# Nanobody variants against ribosomal protein bL21

The target was the bacterial large ribosomal subunit protein bL21.

Target sequence: MSENQQAIIRTGGRQFRVSTGSVLRVEKLPVEAGATVNFDVLLVGQGDTVKIGKPLVDGAKVEAKVVSHGRGPKLIVYKFRKRTNYRKKQGHRQAYTEVKITSITG

Starting nanobody, numbered sequentially along the chain: QLQLVESGGGLVQAGGSMRLSCAASRNVADWAVGWHRQAPGKQRELVAKIYDDVTHIADSVKGRFTISRDNTKNTVYLQMNSLKVEDTAVYYCAAEDFRREETYWGQGTQVTVSS

In silico complex, binder last:
């Protein structure tokens, strides 16, 4: 019987809906490739059964393996409003960590 | 400047439990905070690390140790269960601002597991 469910995790100020096998890019994590990490769970559900955290679901666990680290392609970021001596108009690249979800326990 | 103060160490019987605390002098919610240990004659090794909503536990202690934090107290905890003699070491708290590549260390706390 699979333990696979769907969960909502939060990392890097973003939320991700995941299931076992999901591969996602999250904000850079300070762990080496090949390491196992665990994410806090905001919500875990299977079919019509849902546990919603307050804010975290007690006893729920999302485990992932760190696949790689990298930087995304350059993005052009326009900040129209203010000119406060900072000009980051081009060449911004976001550091990321690619992870693969290996288990969800809820 | 960031100061880290470890506490909770001491002598414990094998199979026992112990919780270490690492109190930070200021807010470290945006930092990676972790525990390392160094046994006599051995290299310091990472035991556990927490960053944002993400944790890592070293394979050697997986299933026995957990890491957590309370941002209202600027404190990170290492819960150690099912302790073994080989867990005997000085445990150090480290805080990393990996964006600035700065790492701060505490003074260490001795954990001794007796059989």
């Amino acid at each position: 019987m699979s333990e696979n469910q769907q969960a909502i995790i939060r990392t890097g100020g973003r939320q991700f809906r995941v299931s076992t096998g999901s591969v996602l890019r999250v904000e850079k994590l300070p762990v080496e490739a090949g390491a196992t990490v665990n994410f806090d769970v905001l919500l875990v559900g299977q079919g019509d059964t849902v546990k919603i955290g307050k804010p975290l679901v007690d006893g729920a666990k999302v485990e992932a393996k760190v696949v790689s680290h990298g930087r995304g392609p350059k993005l052009i970021v326009y900040k129209f409003r203010k000119r406060t001596n900072y000009r980051k108009k081009q060449g911004h690249r976001q550091a990321y960590t690619e992870v693969k979800i290996t288990s969800i326990t809820g | 400047q960031l100061q880290l103060v470890e506490s909770g160490g001491g002598l414990v019987q094998a199979g026992g439990s112990m919780r270490l605390s690492c109190a930070a002098s200021r807010n470290v919610a945006d930092w990676a905070v972790g525990w390392h240990r160094q046994a006599p004659g051995k290299q310091r090794e990472l035991v556990a690390k927490i960053y944002d909503d993400v944790t890592h536990i070293a394979d050697s202690v997986k299933g026995r140790f957990t890491i957590s934090r309370d941002n209202t107290k600027n404190t990170v905890y290492l819960q150690m269960n099912s302790l073994k003699v080989e867990d005997t070491a000085v445990y150090y708290c480290a805080a990393e601002d990996f964006r600035r590549e700065e790492t701060y260390w505490g003074q260490g706390t001795q954990v001794t597991v007796s059989s």

All structures and outcomes below were computed, and none came from measurement.

## 1. Y51→E + D52→T

In the binder's CDR2, Y51 lay against target L29 and P30, and D52 hydrogen-bonded to the backbone of target G12. The mutant ranked far worse than the starting design, which remained the parent sequence. It could not be placed reliably on the target. Putting a carboxylate beside nonpolar residues was a plausible cause, although the edits were not separated.

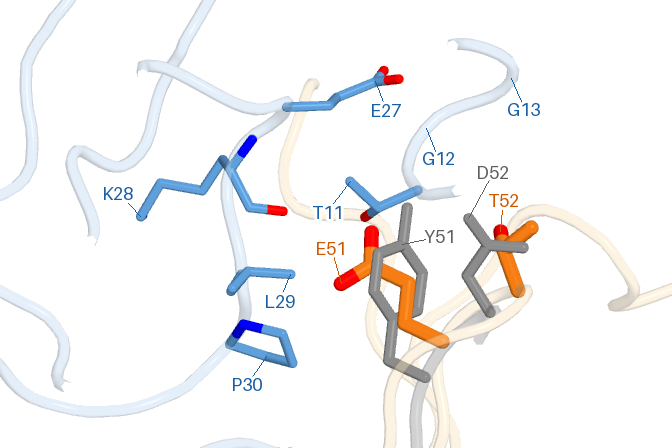
Y51→E + D52→T near target G12, L29 and P30, with old side chains in gray, new ones in orange and target residues in blue. These views use one predicted model apiece and draw its polar contacts as dashes; the text counts only contacts that most of the models share.

## 2. D53→S + F98→Y

Binder D53, in CDR2, formed a salt bridge with target R10 and a backbone hydrogen bond with target D40, whose like charge lay close by. F98, in CDR3, touched target P30. The pair ranked better and was carried forward. S53 bonded to the R10 backbone and still touched D40, while Y98 contacted and hydrogen-bonded to target K28. Relief of charge repulsion may have outweighed the lost salt bridge, but either edit could have been responsible.

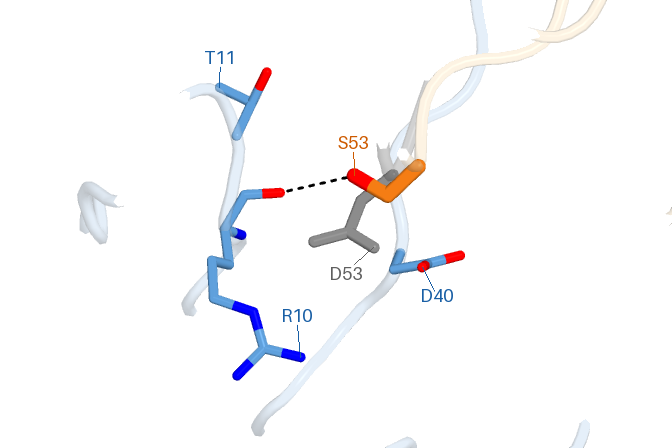
D53→S beside target R10, T11 and D40.

## 3. A32→L + H56→T

Binder A32, in CDR1, touched target P30. H56, in CDR2, rested on target V31 and A35 and bonded to the backbone of target T36. These edits ranked worse than the parent sequence and were dropped. No dependable complex was predicted. Leucine may have crowded P30, or threonine may have been too short to cover V31 and A35.

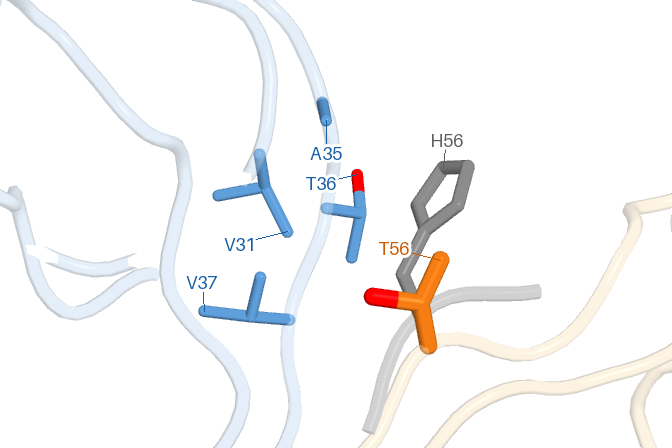
H56→T with target V31, A35, T36 and V37.

## 4. H56→Y + Y98→L

This mutant replaced binder H56, which met target V31, A35 and T36, and binder Y98, which engaged target K28. It ranked better and became the parent sequence. Y56 kept the V31 and A35 contacts without the T36 hydrogen bond, L98 leaned on target P30, and binder S53 gained a backbone bond with target D40. Nonpolar packing may have mattered more than the hydrogen bonds given up, though neither edit could be credited alone.

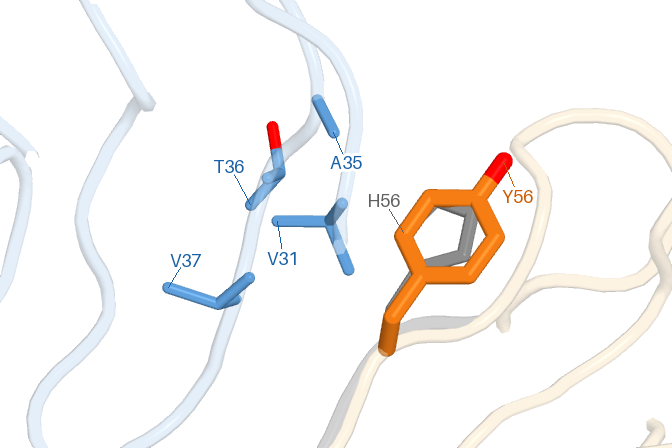
H56→Y next to target V31, A35 and T36.

## 5. S53→T + V54→I

Binder S53 bonded to the backbones of target R10 and D40, and its CDR2 neighbor V54 sat among target L29, V37 and F39. Enlarging both gave a mutant that ranked worse and was not kept. T53 and I54 had the same partners as before, so the contacts did not explain the decline. Space may have been tight at one or both positions.

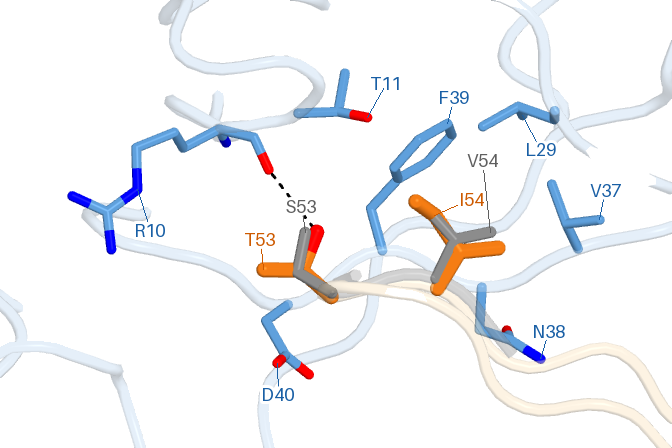
S53→T + V54→I among target R10, L29, V37, F39 and D40.

## 6. K49→R

Binder K49, in CDR2, lay against target P30 and hydrogen-bonded to its backbone. Arginine ranked worse, so lysine stayed. R49 preserved the charge and the hydrogen bond but lost the packing. Its broad guanidinium group possibly fitted this spot less well than the compact amine of lysine.

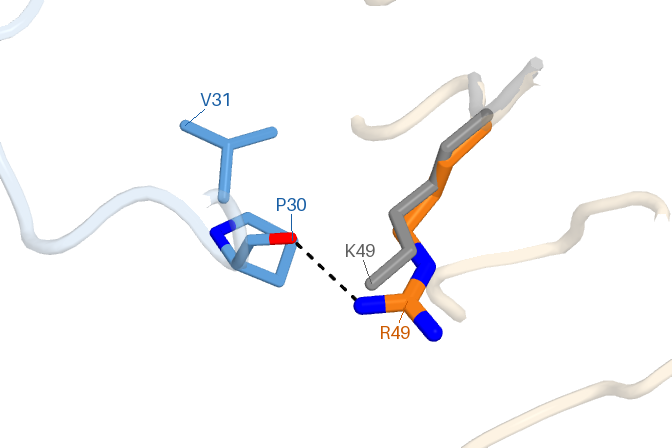
K49→R beside target P30 and V31.

## 7. K49→I

The same binder lysine, with its packing and backbone bond at target P30, was changed to isoleucine. The result ranked worse, and the parent sequence stood. I49 still touched P30, but its side chain had no donor for the backbone carbonyl. Loss of that bond probably contributed.

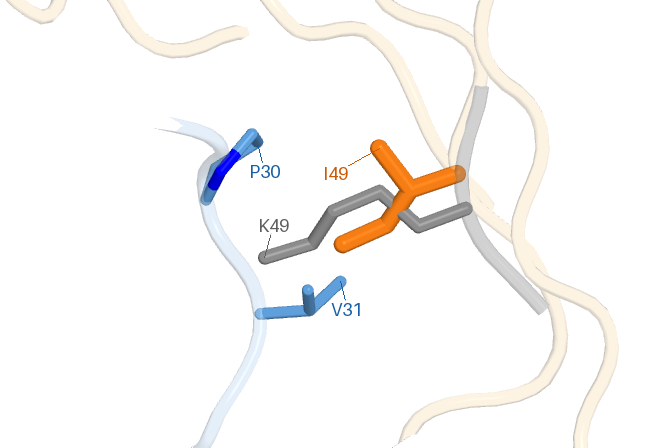
K49→I near target P30 and V31.

## 8. V54→I

Binder V54, nestled against target L29, V37 and F39, was now edited alone. The mutant ranked worse and was set aside. I54 met the same residues, leaving no evident cause in the contacts, although an extra methylene could have strained an already snug fit. This edit might by itself have accounted for the outcome of mutant 5.

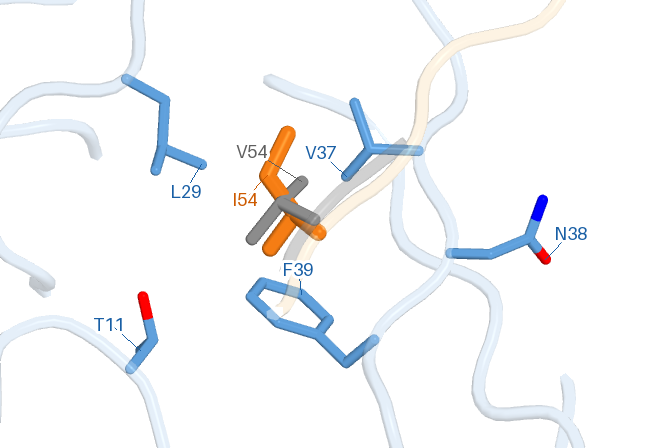
V54→I amid target L29, V37 and F39.

## 9. S53→G

Binder S53 bonded to the backbones of target R10 and D40 and also rested against D40. With its side chain removed, the design ranked better, and glycine entered the parent sequence. G53 retained only the backbone bond with D40, so added contacts were not the explanation. Glycine's small size and conformational freedom may have let the two backbones pair with less strain.

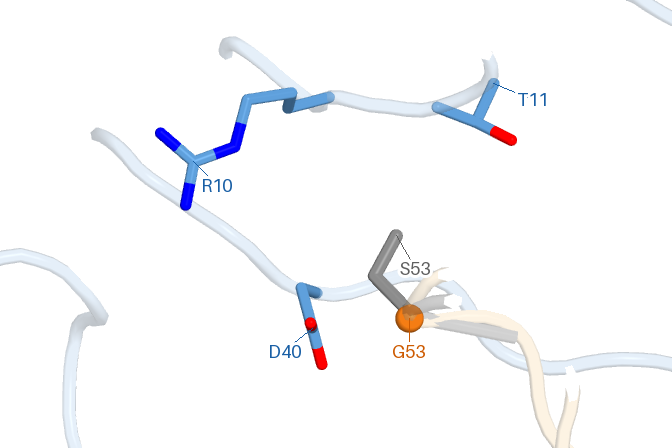
S53→G alongside target R10, T11 and D40.

## 10. G53→E + T55→A

Binder G53 and T55, both in CDR2, paired through their backbones with target D40 and N38, respectively. The double mutant ranked far worse and was discarded. Its position on the target was too uncertain for contacts to be assigned. Glutamate would have returned bulk and negative charge near D40, and alanine favors an extended backbone less than threonine does, so either could have disturbed the pairing.

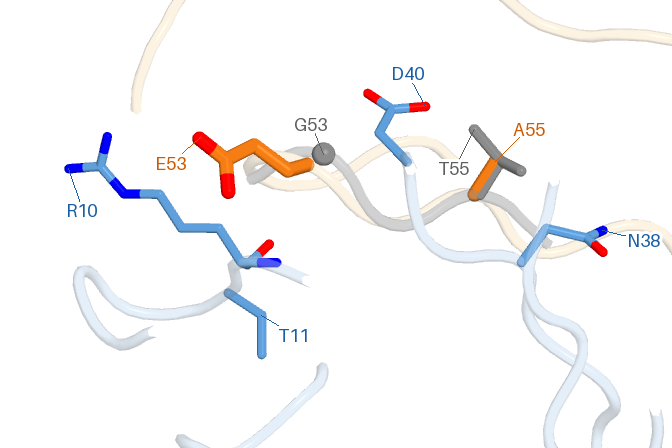
G53→E + T55→A with target R10, N38 and D40.

## 11. K49→R

Arginine was tried again, now with G53 in the parent sequence, in place of the binder lysine that touched and bonded to target P30. It again ranked worse and was not adopted. This time R49 kept both interactions, so the packing lost in mutant 6 could not be the whole explanation. A subtler mismatch of shape seemed likelier.

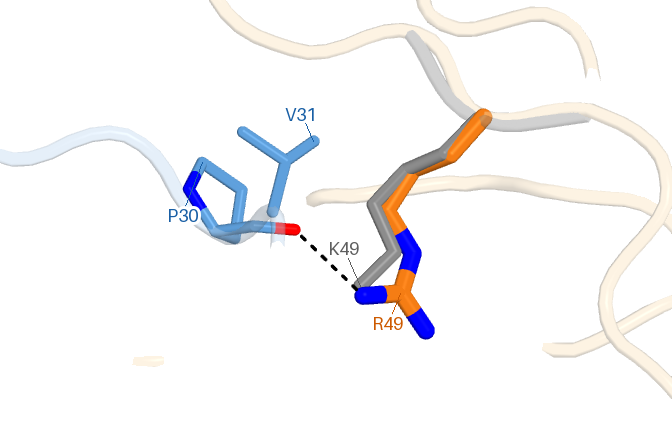
K49→R shown with target P30 and V31.

## 12. G53→D + R99→E

Binder G53 made a backbone bond with target D40, whereas R99, in CDR3, had no consistent partner on the target. Ranking far worse, this mutant left the parent sequence unchanged. D53 pressed against the like-charged D40 without the backbone bond, and E99 made no lasting contact. Repulsion at position 53 was the likeliest cause, though an indirect effect of the charge reversal at 99 was not excluded.

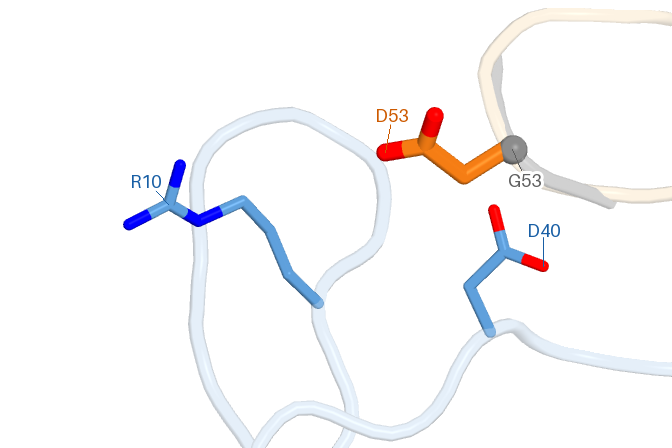
G53→D near target R10 and D40.

## 13. T55→Q

Binder T55 engaged the target only through a backbone bond with N38. Glutamine ranked better and was carried forward. Q55 kept that bond and added a hydrogen bond to target D40, while the backbone of binder D52 gained one to target T11. The longer, neutral amide probably suited the site because it could reach D40 and act as a donor.

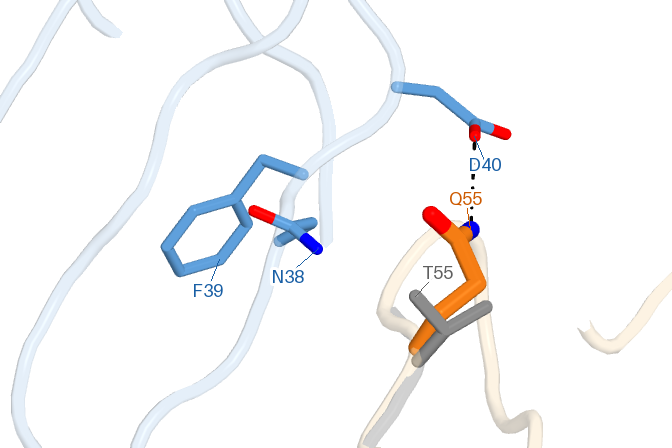
T55→Q beside target N38, F39 and D40.

## 14. D52→R + Q55→T

Binder D52 bonded to target T11 and G12 but lay near the like charge of target E27. Binder Q55 bonded to target N38 and D40. The combination ranked worse, and neither edit was retained. R52 found no stable partner, not even E27, and T55 kept only the N38 backbone bond. Undoing the gain of mutant 13 may have sufficed, so the cost of arginine itself was unclear.

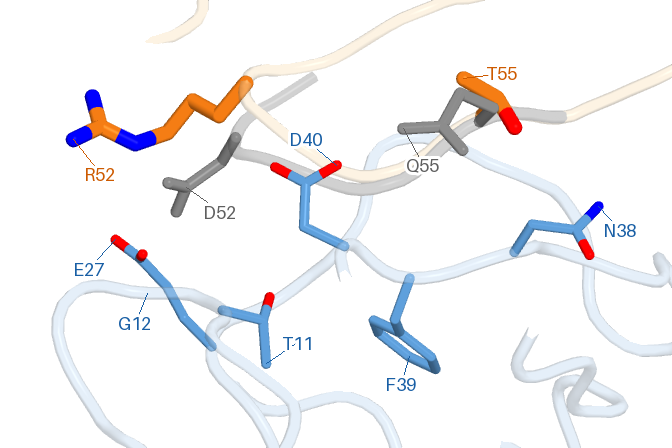
D52→R + Q55→T with target T11, G12, E27, N38 and D40.

## 15. V54→I + Q55→T

Binder V54 contacted target L29, V37 and F39, next to the bonds from Q55 to target N38 and D40. This mutant ranked far worse and was dropped. I54 kept its nonpolar partners and T55 its N38 bond, but the bonds from positions 53 and 55 to D40 vanished, as did that from binder D52 to target T11. Each substitution was unfavorable in a single-edit comparison, and together they may have shifted CDR2 against the target.

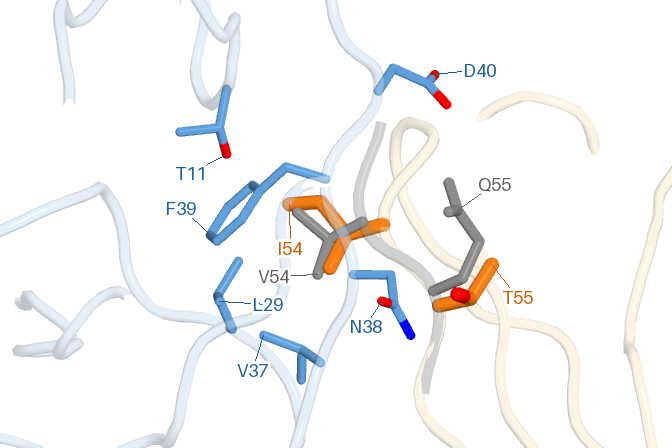
V54→I + Q55→T among target L29, V37, N38, F39 and D40.

## 16. K49→W

Tryptophan replaced binder K49, which lay on target P30 and bonded to its backbone. The design ranked far worse, and lysine was retained. W49 kept the hydrogen bond and spread across target L29, P30 and V31, but binder Y51 lost its contact with P30. The bulky indole appeared to gain its contacts at the expense of the surrounding fit.

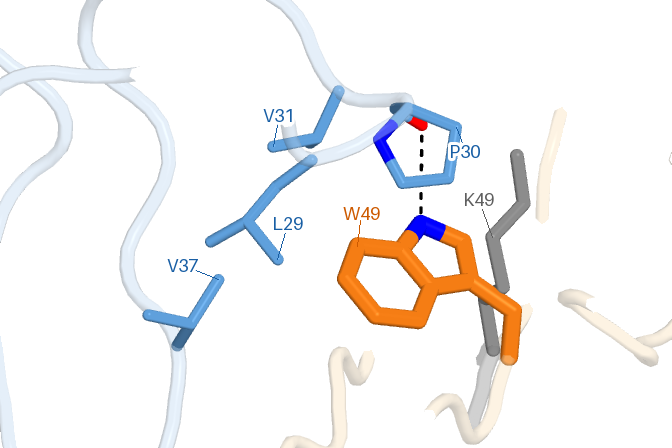
K49→W next to target L29, P30, V31 and V37.

## 17. G53→N + V54→I

Binder G53 paired with the backbone of target D40, and V54 touched target L29, V37 and F39. The mutant ranked far worse than the parent sequence, which was kept. Those contacts persisted, and N53 also touched D40 and bonded to the backbone of target R10. Binder D52 now bonded to target T11 through its side chain instead of its backbone. The contacts did not clearly explain so large a decline, but added bulk at adjacent positions may have crowded the interface.

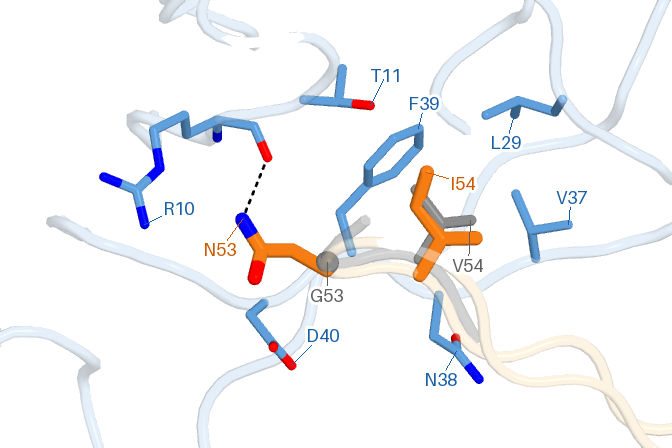
G53→N + V54→I near target R10, L29, V37, F39 and D40.

## Final design and predicted preferences

Mutant 13 was the best overall and ranked far better than the starting nanobody, from which it differed by D53→G + T55→Q + H56→Y + F98→L. Its interface was predicted with confidence.

Final sequence: QLQLVESGGGLVQAGGSMRLSCAASRNVADWAVGWHRQAPGKQRELVAKIYDGVQYIADSVKGRFTISRDNTKNTVYLQMNSLKVEDTAVYYCAAEDLRREETYWGQGTQVTVSS

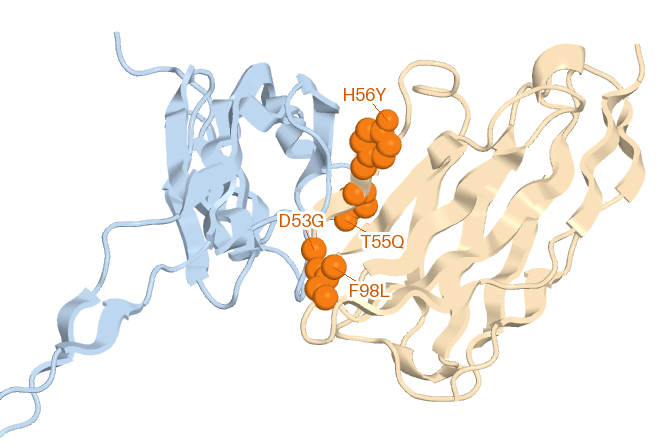
The final complex, with the target in pale blue, the binder in pale orange and side chains that differ from the start as orange spheres.

The predictions favored a binder whose CDR2 ran closely along the target, with the backbones of positions 53 and 55 bonded to target D40 and N38. Glycine did best at 53, valine fitted target L29, V37 and F39 better than isoleucine at 54, and glutamine at 55 supplied a neutral partner for D40.

Around this segment, the favored design covered nonpolar target surface, placing Y51 on L29 and P30, A32 and L98 on P30, and Y56 on V31 and A35, although these binder positions were edited only in pairs. Lysine, bonded to the P30 backbone, outranked every alternative tried at 49. Binder D52 bonded to target T11 and G12, and framework K62, which was never varied, formed a salt bridge with target E63.

The predictions argued against replacing binder K49 or enlarging V54 and, less conclusively, against acidic side chains at 51 or 53 and added bulk at 32 or 53. Overall, they favored side chains that left the backbone pairing undisturbed over larger ones that merely touched more of the target.